User: The target is a putative lactoylglutathione lyase from Nitrospinota.

Target sequence: MKYAHTRFRVSNMDASLKFYRDVLGMKVVEESTSPRGSKLVFLQFPENDAELELCSFPDSGNVSVPEDLVHLAFEVDDLDVWMKRLKEGGAPITEGPTESRSGSRFLFTEDPDKYEIEIIQRGKP

Starting antibody Fv: VH: QITLKESGPTLVKPTQTLTLTCTVSGFDVTRASVHWIRQPPGKALEWLGVIFSDGNQDYNAAFMSRLTITKDNSKNQVVLTMNNMDPVDTATYYCARKAISAPVFRYWGQGTLVTVSS VL: DIQMTQSPSSLSASVGDRVTITCKASQDIGIKVAWYQQKPGKAPKLLIYDNRQFLTGVPDRFSGSGYGTDFTFTISSLQPEDIATYFCQQHLETPFTFGQGTKLEIK

The two are predicted to dock like this:
């Protein structure tokens, strides 16, 4: 068994793609649009087989994401580089940075629908 | 920038109802919970309860018979109501928001001292 | 409810001393302890949670340790600005409960 993808319903596909594709640097690997305007976009980092699926359904209304429901976490080599990149891309830092004594650091940001996103720099021995 | 601020009366007579308002900025009460915590003078903090983003509440059982937490989403405000106040309820009352990563209180209001006295 | 028993209730120490404060939980809470600093007339300030997560700006002289029921907060070299009341919180389950505090004074 392999983990294939996680699906997020989004309110505005263009806004979500600005976040995941343009700011985070994910690659679009598949997309489709129905005649009624429903959209699916699959994104991936080249290092991973698992995908993030974004879907927008015109008739479903705006997305509302409460706290503590779900988040994604991504590992990076340099959190300071990514803090700058998030700020330049218009993404907020909603918590952190927070540091452990092991040297690991993390922060939270959020996408346009306020899905929580954790960015982690693992500590080095 | 996340801020919380408590407002309301500083003096209440025994048996009266206390009403305190927490006004928040930098986050939306429709997406996040707000907690109420009090500290009697010289004593430990006491967690009173929480109102969640969806409007549901959870209360400390020690207070739940006389405690109600409500909110006004349009004003970004959370309201504490505590009935039948007693001199032992004299305390500094705080509203607070937890961290995203754990139920620890990262953001606090300045607090308001409520004295319950004849 | 999970009780947090903190000791000592007050402590007097000199600048440069190592200071140790303990909390005992009434049941196993794993690492789910937080430590706060509170100065007179101010709201509590979160310093440490999960024994090792430090908020930005917390000096290296502050540390937390322990697992299960016995937890320790340490200031490795006391500074004048560390005068405050310190207390623990369990964050495993509601109602969240707090230690009664340790008032730390110079001399």

Advisor: All structures and outcomes here are computed predictions, and none has been checked by experiment.

User: With each chain numbered sequentially, how does heavy R31W + heavy K98A + light F54T fare?

Advisor: It scores far below the starting design, which remains the template. In the template, heavy Arg31 hydrogen-bonds to the target backbone at Val65 and Lys114, heavy Lys98 forms a salt bridge with target Asp68, and light Phe54 rests against target Arg101. The mutant cannot be placed reliably on the target. Losing two positive side chains near an acidic loop may matter, but no single mutation can be blamed.

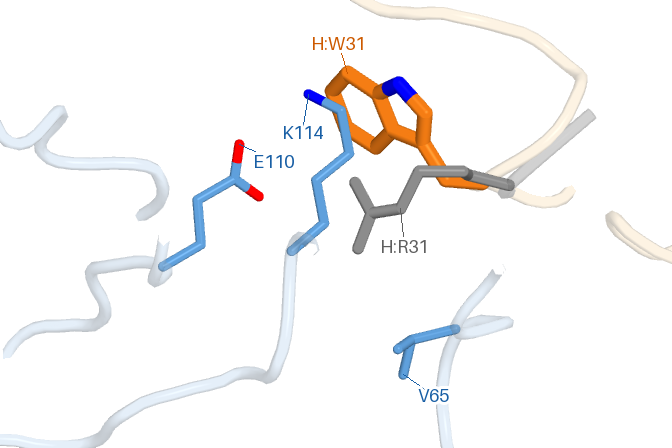
Heavy R31W laid onto the template's pose, with the old side chain gray, the new one orange, and target Val65, Glu110 and Lys114 blue. In every panel, a dashed line is a polar contact in that particular model; the discussion ignores those that don't recur across predictions.

User: What about heavy R31L + K98S + R106Y?

Advisor: This is predicted to be strongly deleterious, and no dependable binding mode emerges. Leucine cannot make the side-chain hydrogen bonds of heavy Arg31, serine cannot replace the charge of heavy Lys98, and tyrosine changes the residue lying against target Glu95. Removing three positive charges probably suits this acidic surface poorly, though their effects cannot be separated.

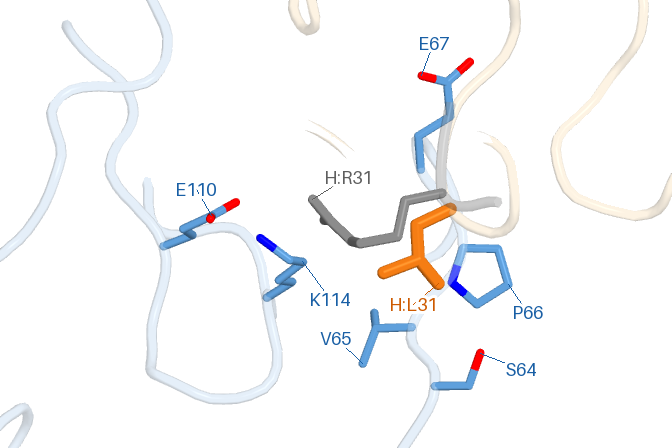
Heavy R31L with target Ser64 to Glu67, Glu110 and Lys114.

User: And light Q53L?

Advisor: It scores above the template and takes its place. In CDR-L2, light Gln53 only grazes target Thr98, Glu99, Ser100 and Phe106, whereas leucine settles against Thr98, Ser100 and Phe106. A nonpolar side chain seems a better partner for the aromatic ring and threonine methyl group on these strands.

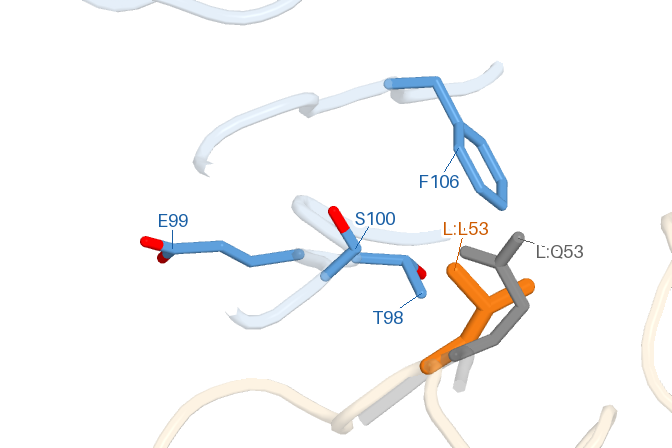
Light Q53L with target Thr98, Glu99, Ser100 and Phe106.

User: What does heavy D58A do?

Advisor: It is predicted to be neutral and is not kept. Neither aspartate nor alanine at this CDR-H2 position has a lasting contact with the target. A salt bridge appears elsewhere, between heavy Arg106 and target Glu95, without a net benefit.

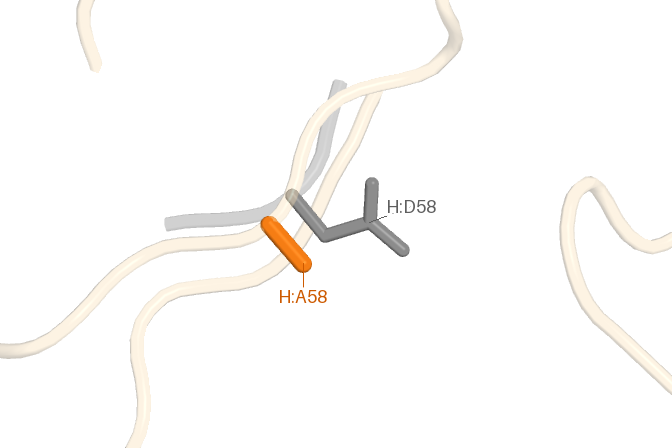
Heavy D58A, with no target residue near enough to draw.

User: How about heavy S101I?

Advisor: By the model, this mutant is much less likely to bind. Heavy Ser101, in CDR-H3, hydrogen-bonds to target Glu95 through both backbone and side chain while sitting against target Phe106 and Phe108. With isoleucine, the antibody's placement becomes uncertain. The aromatic neighbours might seem to invite a hydrophobic residue, but the site probably needs serine's hydroxyl, its small size, or both.

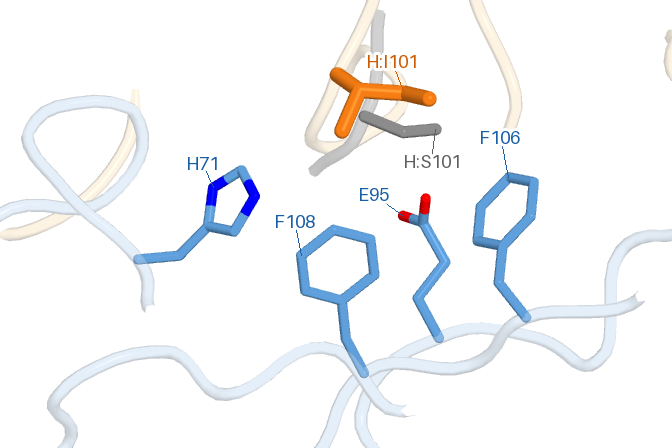
Heavy S101I with target His71, Glu95, Phe106 and Phe108.

User: And heavy S53I?

Advisor: It is far inferior by the score. Heavy Ser53, in CDR-H2, only brushes target Pro66, yet the mutant yields no trustworthy complex. So faint a contact does not explain the drop. One possibility is that isoleucine, which branches close to the backbone, disturbs the loop's shape.

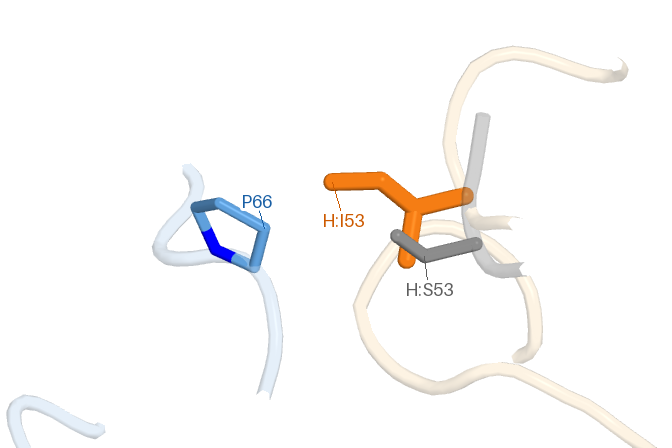
Heavy S53I beside target Pro66.

User: What happens with heavy S53F?

Advisor: It scores about level with the template, so serine stays. Phenylalanine turns the glancing contact with target Pro66 into real packing, to no evident advantage. Since a large ring is tolerated, the trouble with isoleucine is more likely shape than bulk.

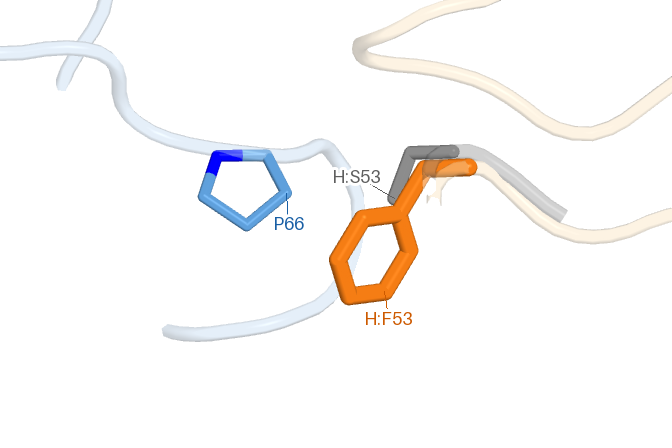
Heavy S53F beside target Pro66.

User: How does heavy R31K + heavy S33G + light F54T compare?

Advisor: It scores far below the template and has no reliable docked arrangement. Lysine keeps the charge of heavy Arg31 but lacks the forked group that can reach the target backbone at both Val65 and Lys114. Glycine removes the heavy Ser33 hydroxyl that bonds to target Glu67, and threonine removes the light Phe54 ring beside target Arg101. Any of these losses could contribute.

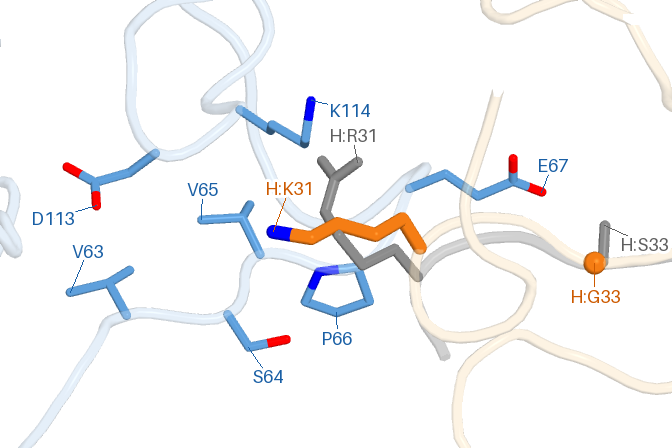
Heavy R31K + S33G laid onto the template's pose, with target Val63 to Glu67, Asp113 and Lys114.

User: What about heavy A32F?

Advisor: The mutation is predicted to be beneficial and joins light Q53L in the template. Both alanine and phenylalanine at this CDR-H1 position lie against target Glu67, but the surrounding charges pair differently. Heavy Arg31 gains a salt bridge with target Glu110, and heavy Lys98 gains one with target Glu67 as heavy Arg97 loses its own. The larger ring may therefore help indirectly, by settling the neighbouring loops.

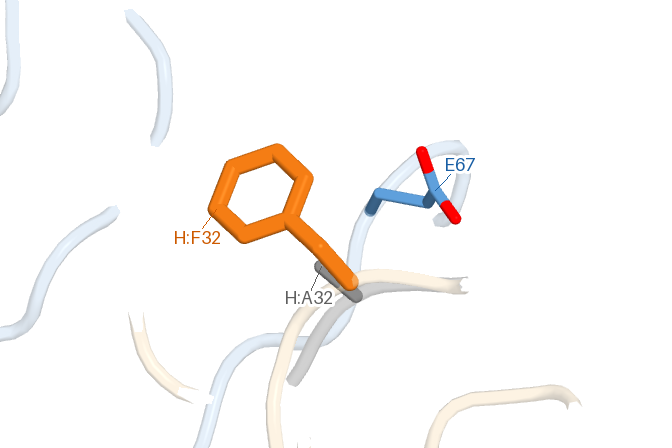
Heavy A32F beside target Glu67.

User: And heavy K98H?

Advisor: This is predicted to be highly deleterious. In the template, heavy Lys98 extends from CDR-H3 to form salt bridges with target Glu67 and Asp68, while the mutant has no convincing fit. Histidine is shorter and mostly uncharged at neutral pH, so it probably cannot serve this acidic pair.

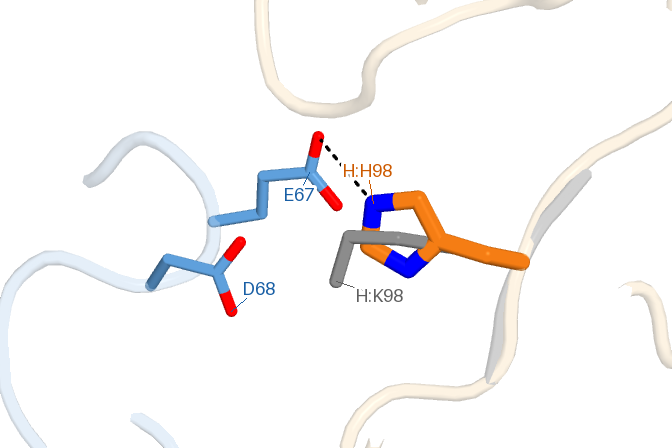
Heavy K98H with target Glu67 and Asp68.

User: What is the effect of heavy S33I?

Advisor: The mutant is inferior by the score. The backbone hydrogen bond to target Glu67 survives, but the one from the serine hydroxyl gives way to simple packing. A nonpolar surface appears to be a poor substitute for a hydrogen-bond donor next to this carboxylate.

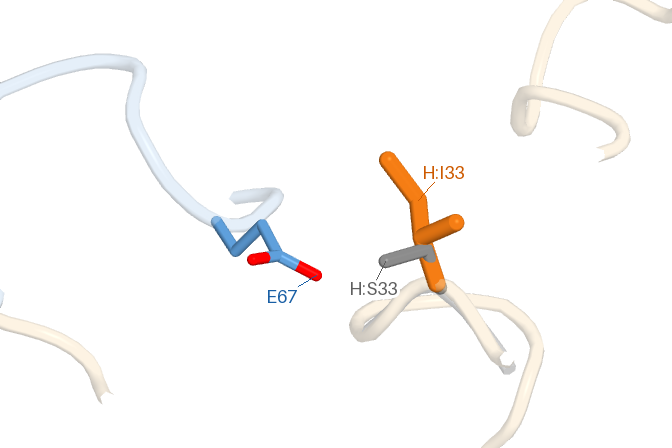
Heavy S33I beside target Glu67.

User: How does light L53I do?

Advisor: It scores below the template, so leucine stays. Isoleucine keeps the contacts with target Ser100 and Phe106 and adds Thr98, which leucine no longer holds in the current template. Elsewhere, heavy Arg97 gains a salt bridge with target Glu95, and light Arg52 gains a backbone hydrogen bond with target Arg101. However, heavy Ile100 loses its packing with target Thr94, and heavy Ser101 loses its side-chain bond to target Glu95. The different branching may shift the antibody at the expense of CDR-H3.

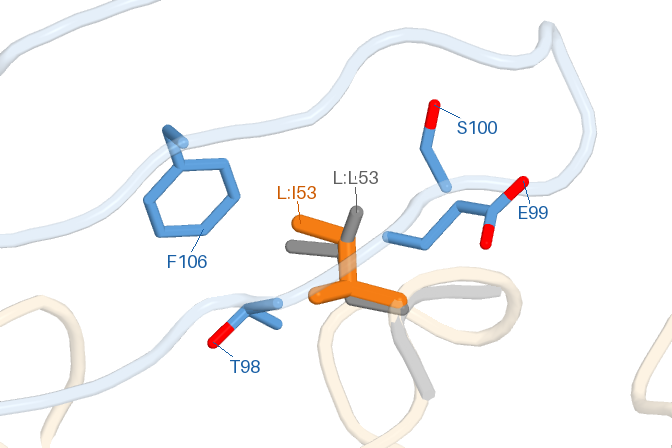
Light L53I with target Thr98, Glu99, Ser100 and Phe106.

User: What about heavy K98H + light Y49S + light F54Y?

Advisor: The model makes it much less likely to bind and finds no secure position for it. The mutations alter the lysine paired with target Glu67 and Asp68, the framework tyrosine against target Thr98, and the ring beside target Arg101. Heavy K98H causes a large drop alone, so this says little about the two light mutations.

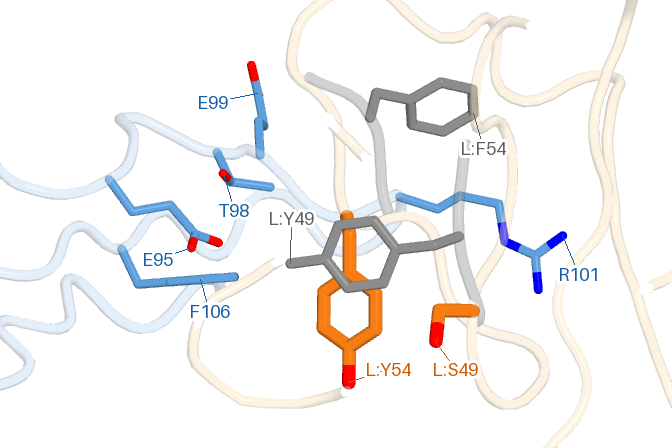
Light F54Y + Y49S with target Glu95, Thr98, Glu99, Arg101 and Phe106.

User: And heavy F32Y + light Y49N + light F54W?

Advisor: By the score, it is far inferior. Heavy Tyr32 still meets target Glu67, and light Trp54 keeps the backbone bond to target Glu99 while covering Ser100 as well as Arg101. Light Asn49, however, loses the contact with target Thr98, and heavy Ser101 loses its hydrogen bonding to target Glu95. New links from heavy Arg97 to target Glu95 and from light Arg52 to target Arg101 do not compensate. The pattern resembles light L53I and suggests that the heavy Ser101 bonds matter, though it is unclear which mutation disturbs them.

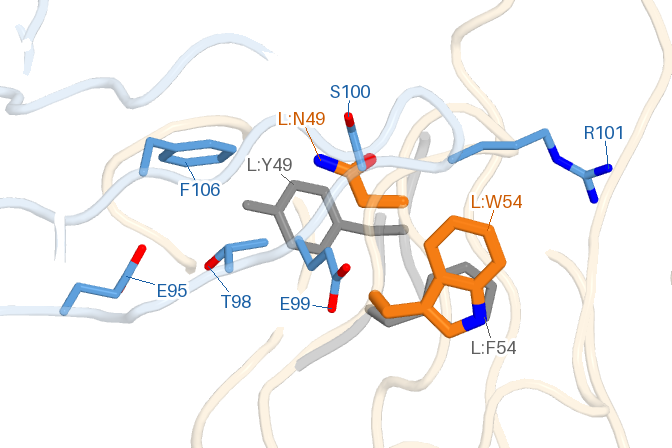
Light F54W + Y49N with target Glu95, Thr98 to Arg101, and Phe106.

User: What does light F54Y do alone?

Advisor: It is predicted to be neutral, and the template keeps phenylalanine. Tyrosine makes the same backbone hydrogen bond with target Glu99 and lies against target Arg101 as before. Either ring seems adequate beside the arginine, with little use for the added hydroxyl.

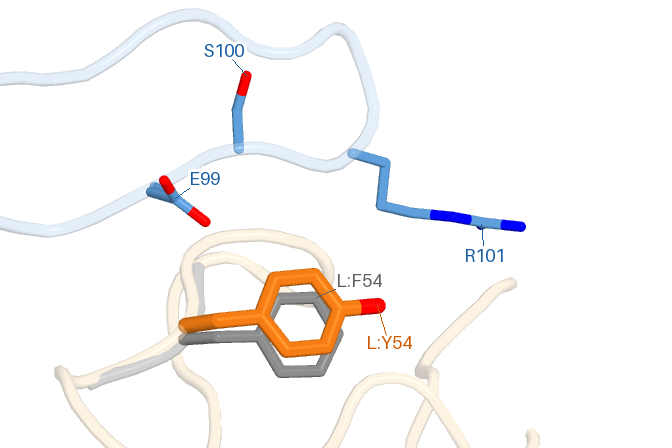
Light F54Y with target Glu99, Ser100 and Arg101.

User: How about heavy Q57T + heavy R106L + light L55S?

Advisor: This mutant is superior by the score and becomes the template. Heavy position 57 has no persistent target contact before or after. Heavy Leu106 lies against target Glu95 as arginine does, and light Ser55 skims target Pro97, where leucine has no stable contact. Nearby, heavy Tyr107 and light Thr56 gain hydrogen bonds to the target backbone at Thr94 and Gly96, respectively, while heavy Ile100 trades target Thr94 for Glu116. Smaller side chains may let this target loop sit closer, but the credit belongs to the combination.

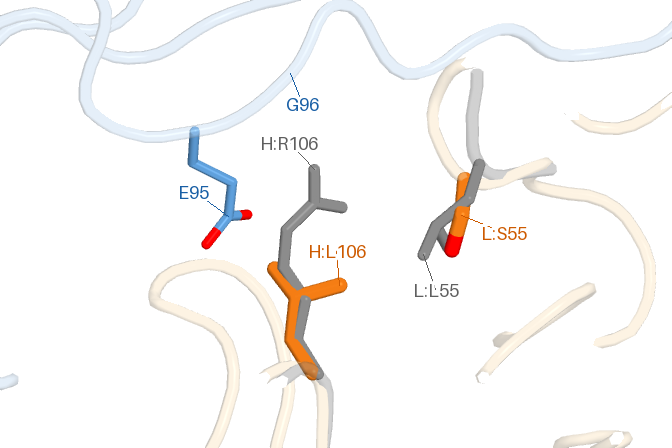
Heavy R106L + light L55S with target Glu95 and Gly96.

User: Which design is best overall?

Advisor: It is the one carrying heavy A32F + Q57T + R106L and light Q53L + L55S. It scores far above the start, although confidence in its predicted interface is only moderate.

Its sequence: VH: QITLKESGPTLVKPTQTLTLTCTVSGFDVTRFSVHWIRQPPGKALEWLGVIFSDGNTDYNAAFMSRLTITKDNSKNQVVLTMNNMDPVDTATYYCARKAISAPVFLYWGQGTLVTVSS VL: DIQMTQSPSSLSASVGDRVTITCKASQDIGIKVAWYQQKPGKAPKLLIYDNRLFSTGVPDRFSGSGYGTDFTFTISSLQPEDIATYFCQQHLETPFTFGQGTKLEIK

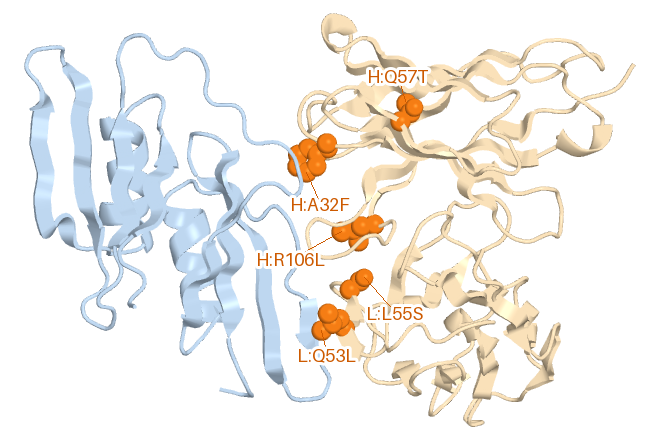
The whole final complex, with the target pale blue, the antibody pale orange, and side chains that differ from the start as orange spheres.

User: What does this target want from a binder?

Advisor: The predictions favor charged and polar partners for the target loop around Glu67 and Asp68. That means a long positive side chain at heavy Lys98 and a hydroxyl at heavy Ser33, with heavy Phe32 alongside. Heavy Arg31 bonds to the nearby target backbone and looks worth keeping, though it is only ever changed in combinations.

Around target Glu95, Phe106 and Phe108, they favor a small hydrogen-bonding residue at heavy Ser101 next to nonpolar heavy Ile100. Along target Thr98 to Arg101, they favor leucine at light 53, phenylalanine or tyrosine at light 54, and probably tyrosine at light 49. Heavy Thr57, heavy Leu106 and light Ser55 are supported only as a set.

They argue against histidine at heavy 98, against isoleucine at heavy 33, 53 or 101 or light 53, and against adding contacts at the cost of the serine hydrogen bonds to target Glu67 and Glu95.